Engineer: The target is antitermination protein Q from Xenorhabdus: MDKPKLAWVLYCYAHSLDYRYQVEICEYLWGGFLAGQTNRRLSIKVSTRLKGLVWLAVQQRAKGCRSENFLSYTRSELASLTGVSLYNWKNNYAAHWIALVELCENMDREALQDIIRLRIKQKSDHDL

The starting design is a 90-residue minibinder: MYSEKEKKAFELAEKFIEKFSNKGFSKEELKEMKRAVELFVLFKDYIEELSEEEIEKIFDELAEILKSDVRFSQFAQYVQSKMLALILSR

Predicted complex (target, then binder):
């Protein structure tokens, strides 16, 4: 299991609050977000604001993983937190937010698949 | 030097919290909001000078604040997201 996936599991399911796991998660997701960009360069202003949304996307997914009472962030809340109008949010940020949310969902799924594979391997090795 | 940085952070946090003094927050909530703002100011203004040990201590204090009431924990999570964004921007 790679280092970011381990950090995701420790944060989301083992309730770790170690900031280094939070940094690992955010760096992985931001790198994945940039790798997914095509035909566009983000302005410095948009990029800076999107970096502030990475951890919020993680929180949205992680609270569901922790079985906490959770409500998805609304468009109004996200625009307010980002410091932009709803019009600006829709035009310049909403699609990127959805991409960040999808990256979190993919990270969660892949991390859980890795755990399941490790448990199956351990059981098979033990039974031999 | 950190004493002077801390004093500046305390002053800025006090001014920020005055805006919320009559918004229905309890005394304990205002104290923890003030601490979250102090931590953010220290982080934002001095990130290039902070050691990894100091960063860890700031995040540990914020984590203790995050254990509080749902409304206040959302504020602390927002502060945390801004701190992580600054780390991503280094």

How does it sit?

Analyst: All structures and binding changes here are computed predictions, not experimental observations. The binder's helix 4 lays Leu84 against target Gln22, Val23, Cys26 and Trp55, with Leu88 a turn further along. Its helix 3 rests Ile55 and Phe59 on target Tyr19.

Engineer: What do the binder mutations Leu66→Lys and Gln77→Thr do?

Analyst: Leu66 has no stable target contact, and Gln77 lies against target Gln59. Predicted binding is much stronger, making this design the baseline. Thr77 keeps that contact, while Lys66 hydrogen-bonds to the same glutamine. The new bond may help, though the mutations come together.

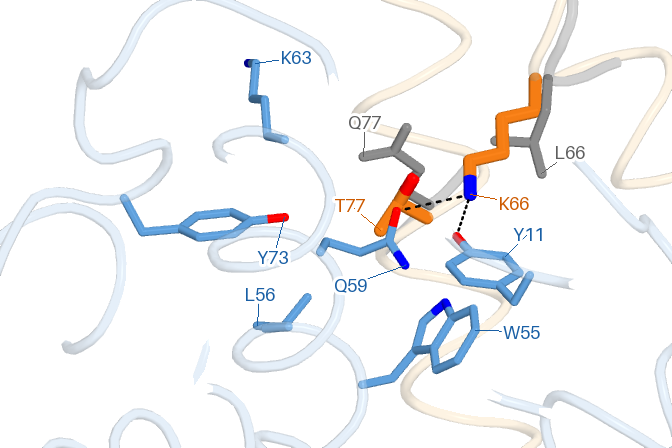
Leu66→Lys and Gln77→Thr near target Gln59 and Tyr73, with old side chains gray, new ones orange and target residues blue. Each close-up shows one of several predicted models, with close polar atoms joined by dashes; the text follows the consensus of the predictions, so the two can differ.

Engineer: And Lys66→Asn?

Analyst: Lys66 donates that bond to target Gln59. Predicted affinity decreases. Asparagine seems too short to reach, and binder Gln80 also loses its hydrogen bond to target Trp55.

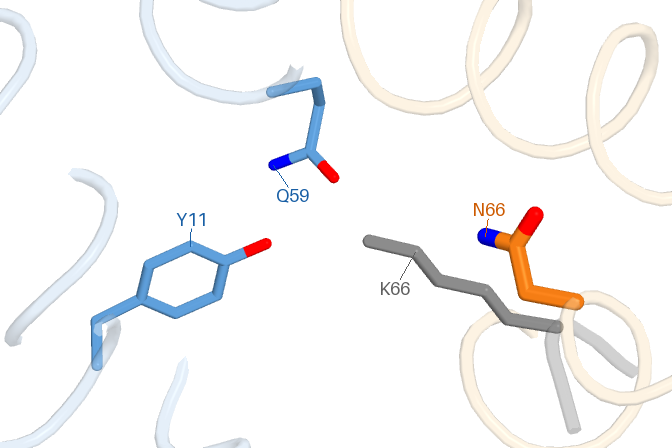
Lys66→Asn beside target Tyr11 and Gln59.

Engineer: What about Ala63→Lys?

Analyst: Ala63 touches target Leu17. The design comes out far behind in the prediction. Lys63 still touches that leucine, so the contacts offer little explanation, though a charge may suit this nonpolar spot poorly.

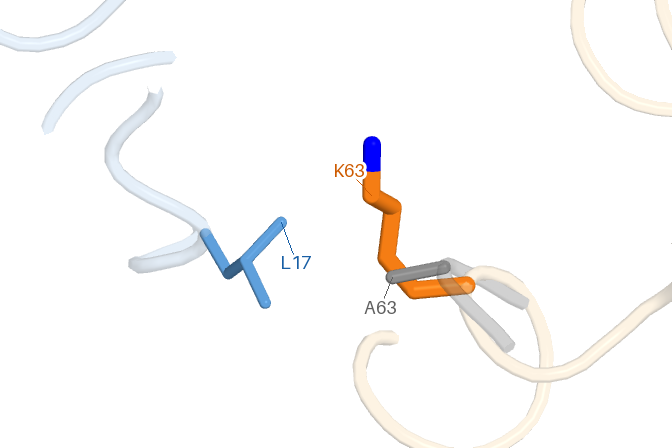
Ala63→Lys beside target Leu17.

Engineer: Phe59→Leu with Tyr78→Ile?

Analyst: Phe59 rests on target Tyr19, and Tyr78 on target Leu81. The pair is expected to reduce affinity sharply. Both contacts persist, but binder Glu56 loses a salt bridge to target Arg20. Aliphatic side chains may cover these surfaces less well than rings.

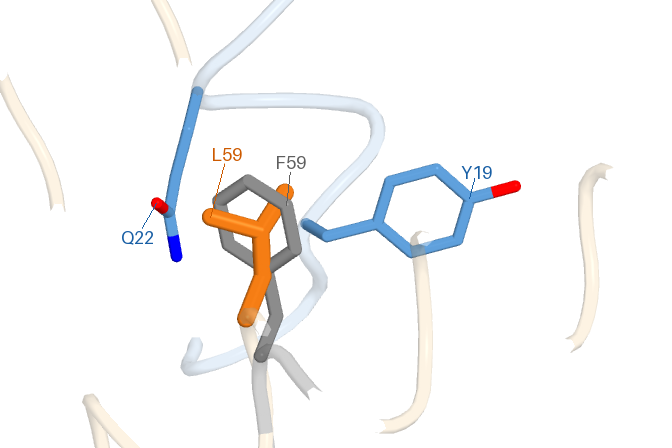
Phe59→Leu with target Tyr19 and Gln22.

Engineer: How do Lys67→Ile and Thr77→Asn fare?

Analyst: Lys67 grazes target Leu17, while Thr77 meets target Gln59. Predicted binding is weaker. Ile67 finds no lasting partner, and Asn77 hydrogen-bonds to target Tyr73 instead. Other hydrogen bonds appear, but perhaps cannot offset lost packing, including binder Leu88 against target Trp30.

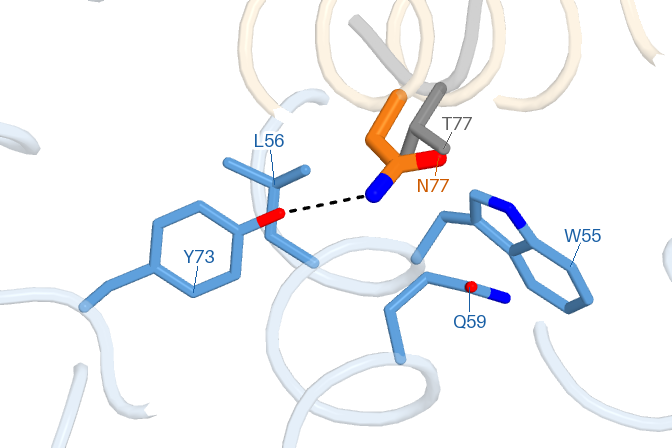
Thr77→Asn near target Gln59 and Tyr73.

Engineer: Ile55→Lys and Leu84→Lys?

Analyst: Ile55 contacts target Tyr19, and Leu84 nestles between target Val23, Cys26 and Trp55. Predicted affinity decreases steeply, and no reliable binding pose emerges. Burying a charge at binder position 84 is a plausible cause.

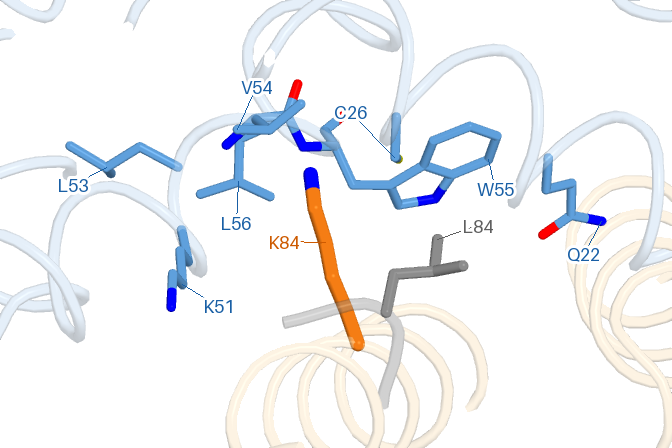
Leu84→Lys, overlaid on the baseline pose, near target Gln22, Cys26 and Trp55.

Engineer: What if Phe59→Leu comes with Leu88→Phe?

Analyst: Phe59 covers target Tyr19; Leu88 meets target Cys26, Glu27, Trp30 and Lys51. This is predicted to impair binding greatly. Those contacts remain and Phe88 adds target Val54, but the salt bridge to target Arg20 from Glu56 goes again. Phe59→Leu, shared with an earlier design, is a suspect.

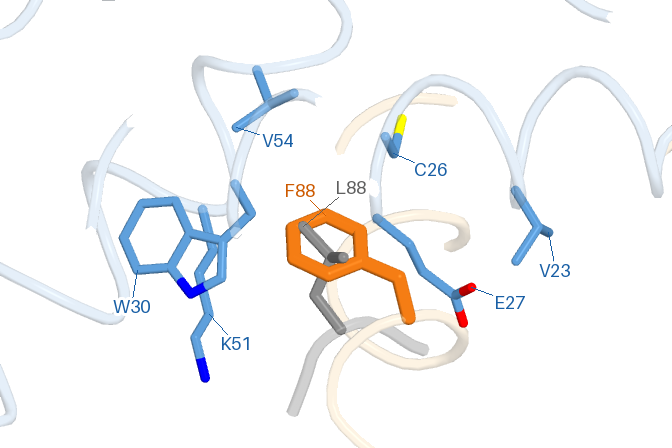
Leu88→Phe among target Trp30, Lys51 and Val54.

Engineer: Leu88→Lys with Ser89→Gln?

Analyst: Both original residues meet target Lys51, Leu88 by packing and Ser89 by a hydrogen bond. Predicted binding is far weaker, with the binder's placement uncertain. Lys88 might be repelled by that target lysine.

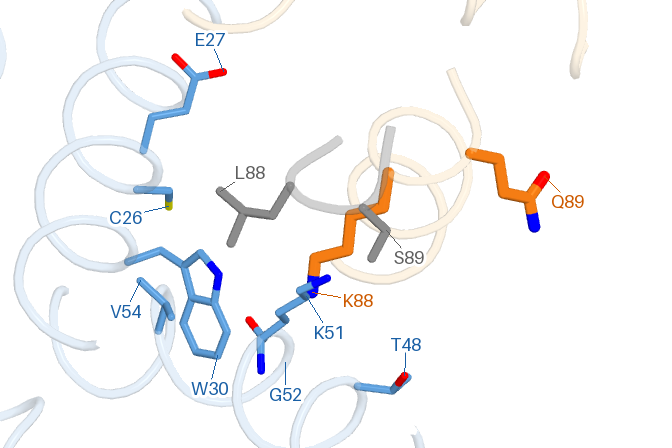
Leu88→Lys and Ser89→Gln, overlaid on the baseline pose, near target Trp30 and Lys51.

Engineer: What does Leu84→Ala do alone?

Analyst: Leu84 fills the space between target Gln22, Val23, Cys26 and Trp55. The design falls far behind in the prediction and has no dependable pose. A methyl group probably leaves that space mostly empty.

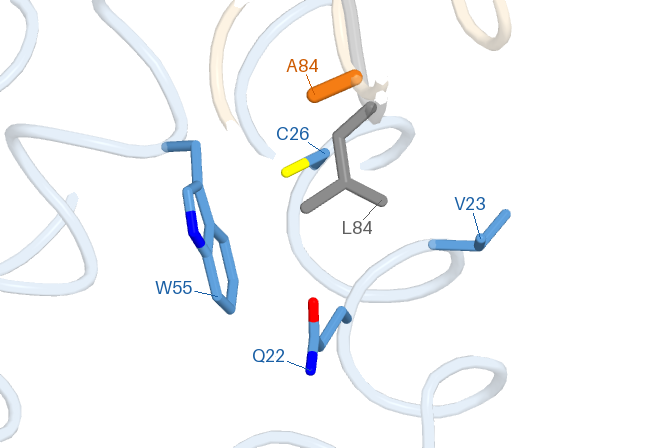
Leu84→Ala facing target Gln22, Val23, Cys26 and Trp55.

Engineer: And Leu84→Val?

Analyst: This replaces the same leucine beside target Trp55. Predicted affinity again decreases greatly, without a settled pose. Valine is nonpolar but shorter and branched nearer the backbone, suggesting that reach and shape matter too.

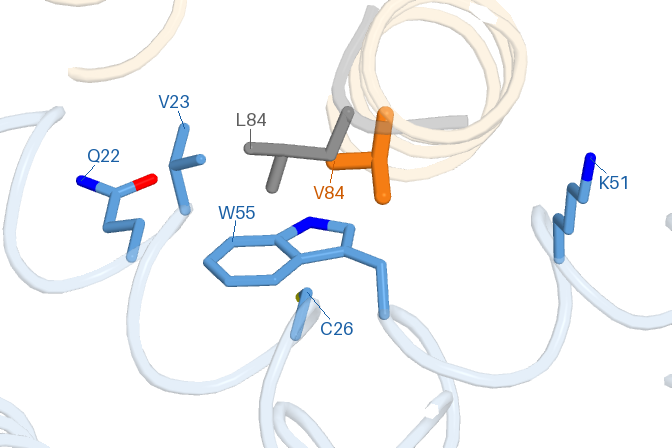
Leu84→Val near target Val23, Cys26 and Trp55.

Engineer: Ser81→Asn plus Ala85→Gln?

Analyst: Ser81 sits against target Trp55 and Leu56, and Ala85 against target Lys51. The mutations are expected to reduce affinity severely. No trustworthy pose results; larger side chains may hold helix 4 off the target.

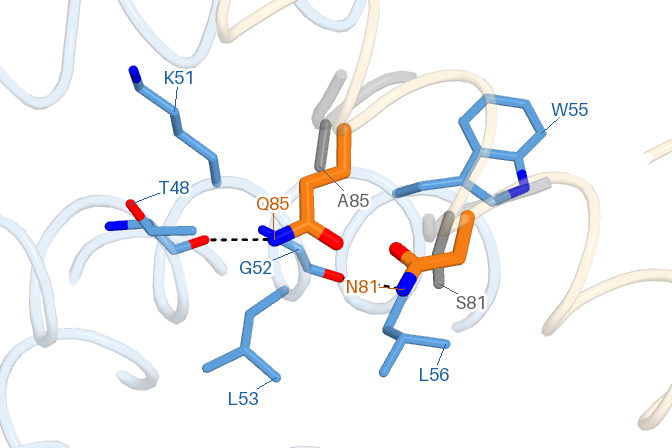
Ser81→Asn and Ala85→Gln near target Lys51, Trp55 and Leu56.

Engineer: How about Phe59→Gln and Leu84→Phe?

Analyst: Phe59 leans on target Tyr19, and Leu84 occupies the patch by target Trp55. Predicted binding is much weaker. Both replacements keep their partners, so the contacts don't explain it. Either losing one ring or accommodating the other could be costly.

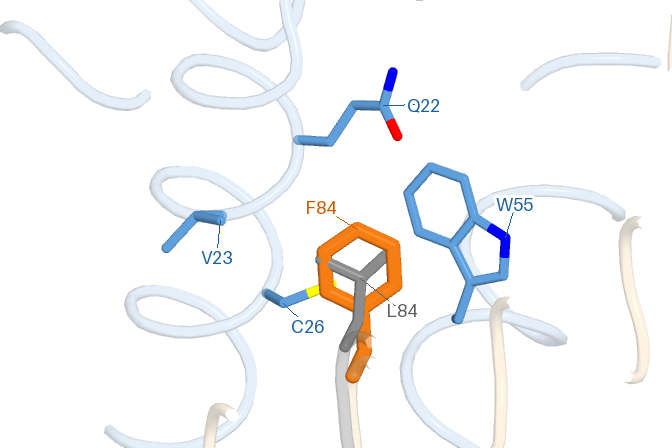
Leu84→Phe among target Gln22, Val23, Cys26 and Trp55.

Engineer: Phe72→Val?

Analyst: Phe72 makes no persistent contact with the target. The mutation is predicted to improve binding and joins the baseline. Val72 makes none either, but binder Gln74 gains hydrogen bonds to target Ser72 and Tyr73, so the effect may be indirect.

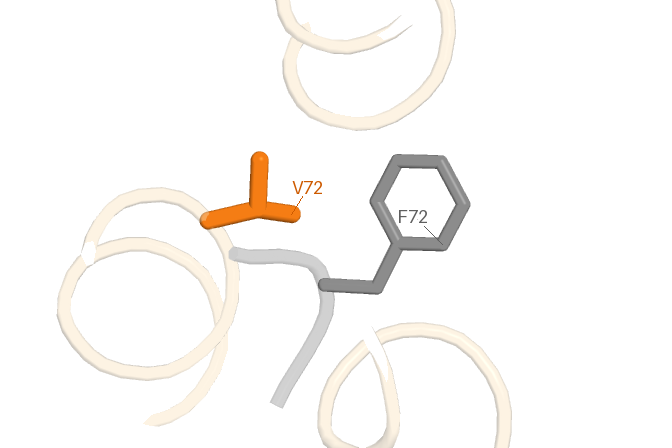
Phe72→Val, with no target residue near enough to draw.

Engineer: Glu56→Asp with Leu88→Thr?

Analyst: Glu56 touches target Tyr19 and pairs with target Arg20, near the like charge of target Asp18. Leu88 now contacts target Cys26 and Glu27. Predicted affinity is essentially unchanged, so the baseline stays. Those contacts survive, and Thr88 adds a hydrogen bond to target Lys51, perhaps compensating for its smaller surface.

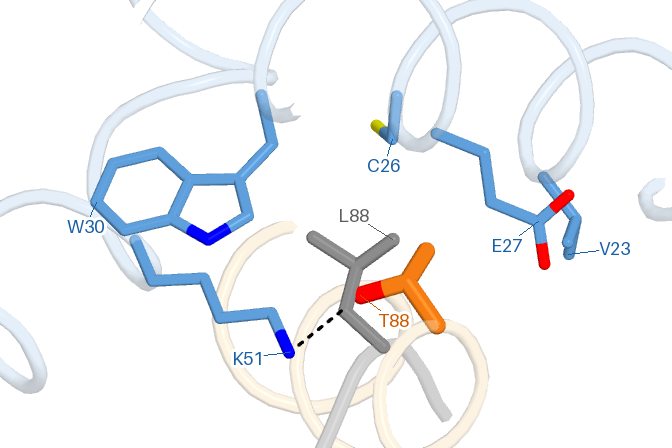
Leu88→Thr near target Cys26, Glu27 and Lys51.

Engineer: What about Tyr78→Arg and Leu84→Asp?

Analyst: Tyr78 lies against target Leu56 and Leu81, hydrogen-bonding to the latter's backbone, while Leu84 sits by target Trp55. The design comes out far behind in the prediction, with no credible pose. Both mutations put charges against largely nonpolar surfaces, which is probably costly.

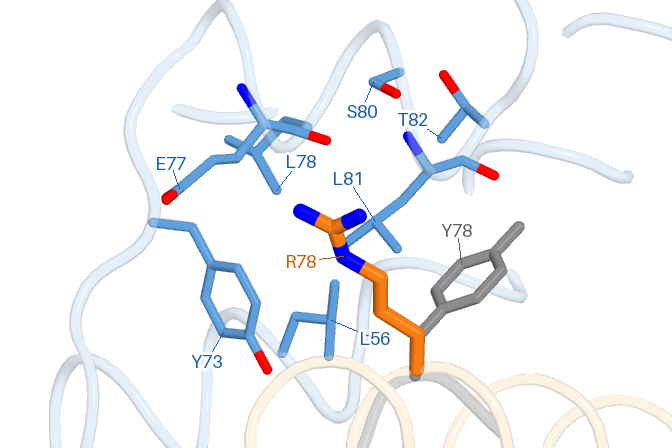
Tyr78→Arg, overlaid on the baseline pose, near target Leu56 and Leu81.

Engineer: Val70→Tyr and Ser81→Leu?

Analyst: Val70 just brushes target Leu71. Ser81 tucks against target Trp55 and Leu56 and hydrogen-bonds to the backbone at target Gly52. Predicted affinity decreases sharply, leaving the pose unresolved. Leucine may be too bulky so close to the target helix, though Tyr70 could contribute.

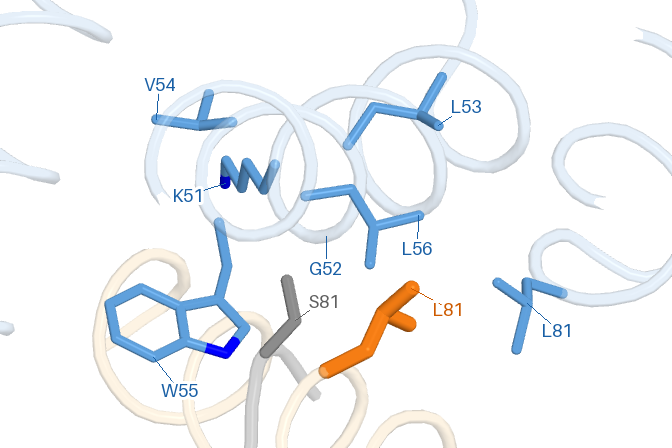
Ser81→Leu beside target Gly52, Trp55 and Leu56.

Engineer: Phe59→Val with Leu84→Asn?

Analyst: Phe59 meets target Tyr19, and Leu84 spans target Gln22, Val23, Cys26 and Trp55. The pair is predicted to impair binding heavily. Val59 keeps its partner, but Asn84 retains only the cysteine, and binder Gln80 loses its bond to target Gln22. A short polar amide seems a poor substitute for leucine.

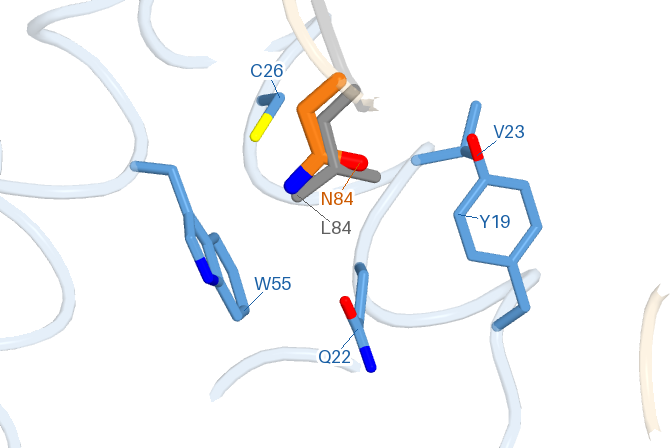
Leu84→Asn near target Gln22, Cys26 and Trp55.

Engineer: Ile55→Tyr and Ser81→Ala?

Analyst: Ile55 touches target Tyr19; Ser81 fits against target Trp55 and Leu56 and bonds to the nearby backbone. These mutations are expected to enhance affinity, and both enter the baseline. Each keeps its packing partners, although Ala81 gives up serine's hydrogen bonds. Binder Lys66 regains target Gln59, and binder Leu88 regains target Trp30. Tyrosine may offer broader coverage and alanine a snug, helix-friendly fit, but their effects aren't separated.

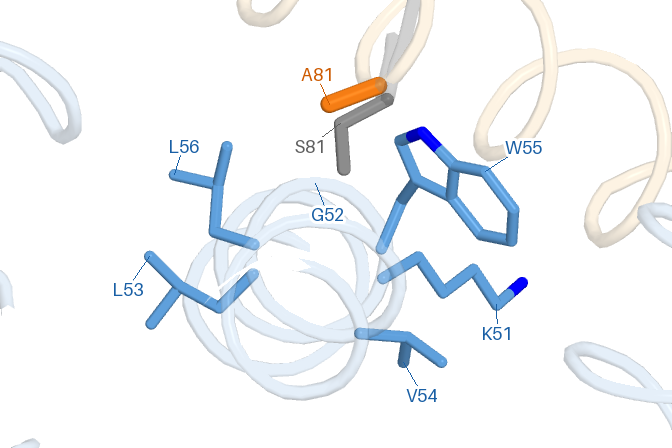
Ser81→Ala beside target Gly52, Trp55 and Leu56.

Engineer: And Phe59→Leu by itself?

Analyst: Phe59 now reaches target Tyr19 and Gln22. Predicted binding is far weaker. Leu59 keeps only the tyrosine, and binder Lys66 loses its bond to target Gln59. The ring's breadth seems important, which fits the earlier paired mutations here.

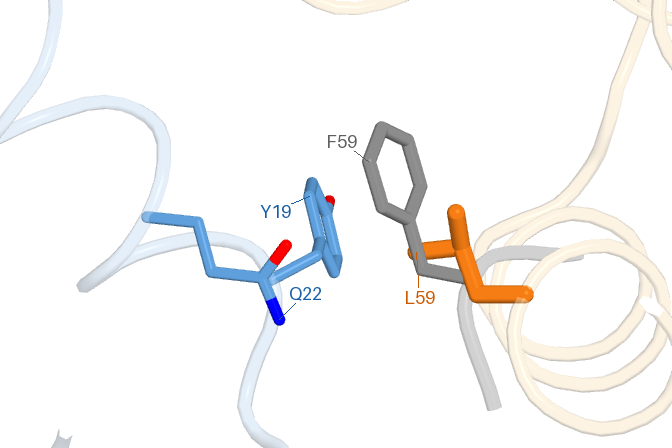
Phe59→Leu facing target Tyr19 and Gln22.

Engineer: Which design is best overall?

Analyst: The one carrying Ile55→Tyr, Leu66→Lys, Phe72→Val, Gln77→Thr and Ser81→Ala. It comes out far ahead of the start in the prediction, with a confidently modelled interface: MYSEKEKKAFELAEKFIEKFSNKGFSKEELKEMKRAVELFVLFKDYIEELSEEEYEKIFDELAEIKKSDVRVSQFATYVQAKMLALILSR

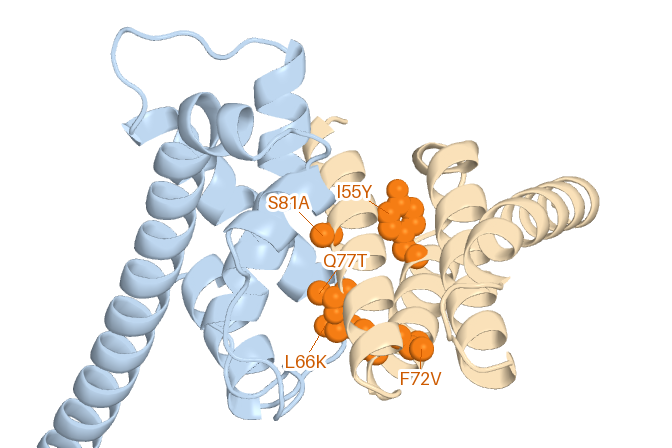
The final complex, with the target pale blue, the binder pale orange and side chains that differ from the start as orange spheres.

Engineer: What does this target want from a binder?

Analyst: The predictions favor two nonpolar anchors: Leu84 in the patch formed by target Gln22, Val23, Cys26 and Trp55, and Phe59 against target Tyr19 and Gln22. They also favor lysine at binder position 66, long enough to reach target Gln59, and valine over phenylalanine at 72, away from direct contact.

Paired mutations give less certain support for small side chains at binder positions 81 and 85, tyrosines at 55 and 78, and threonine at 77. Position 88 appears to accept leucine or threonine.

The predictions argue against shrinking either anchor or placing lysine at 63, and probably against charge at 84 or bulk where helix 4 lies closest to the target. Extra contacts elsewhere do not reliably make up for a poorer fit at these positions.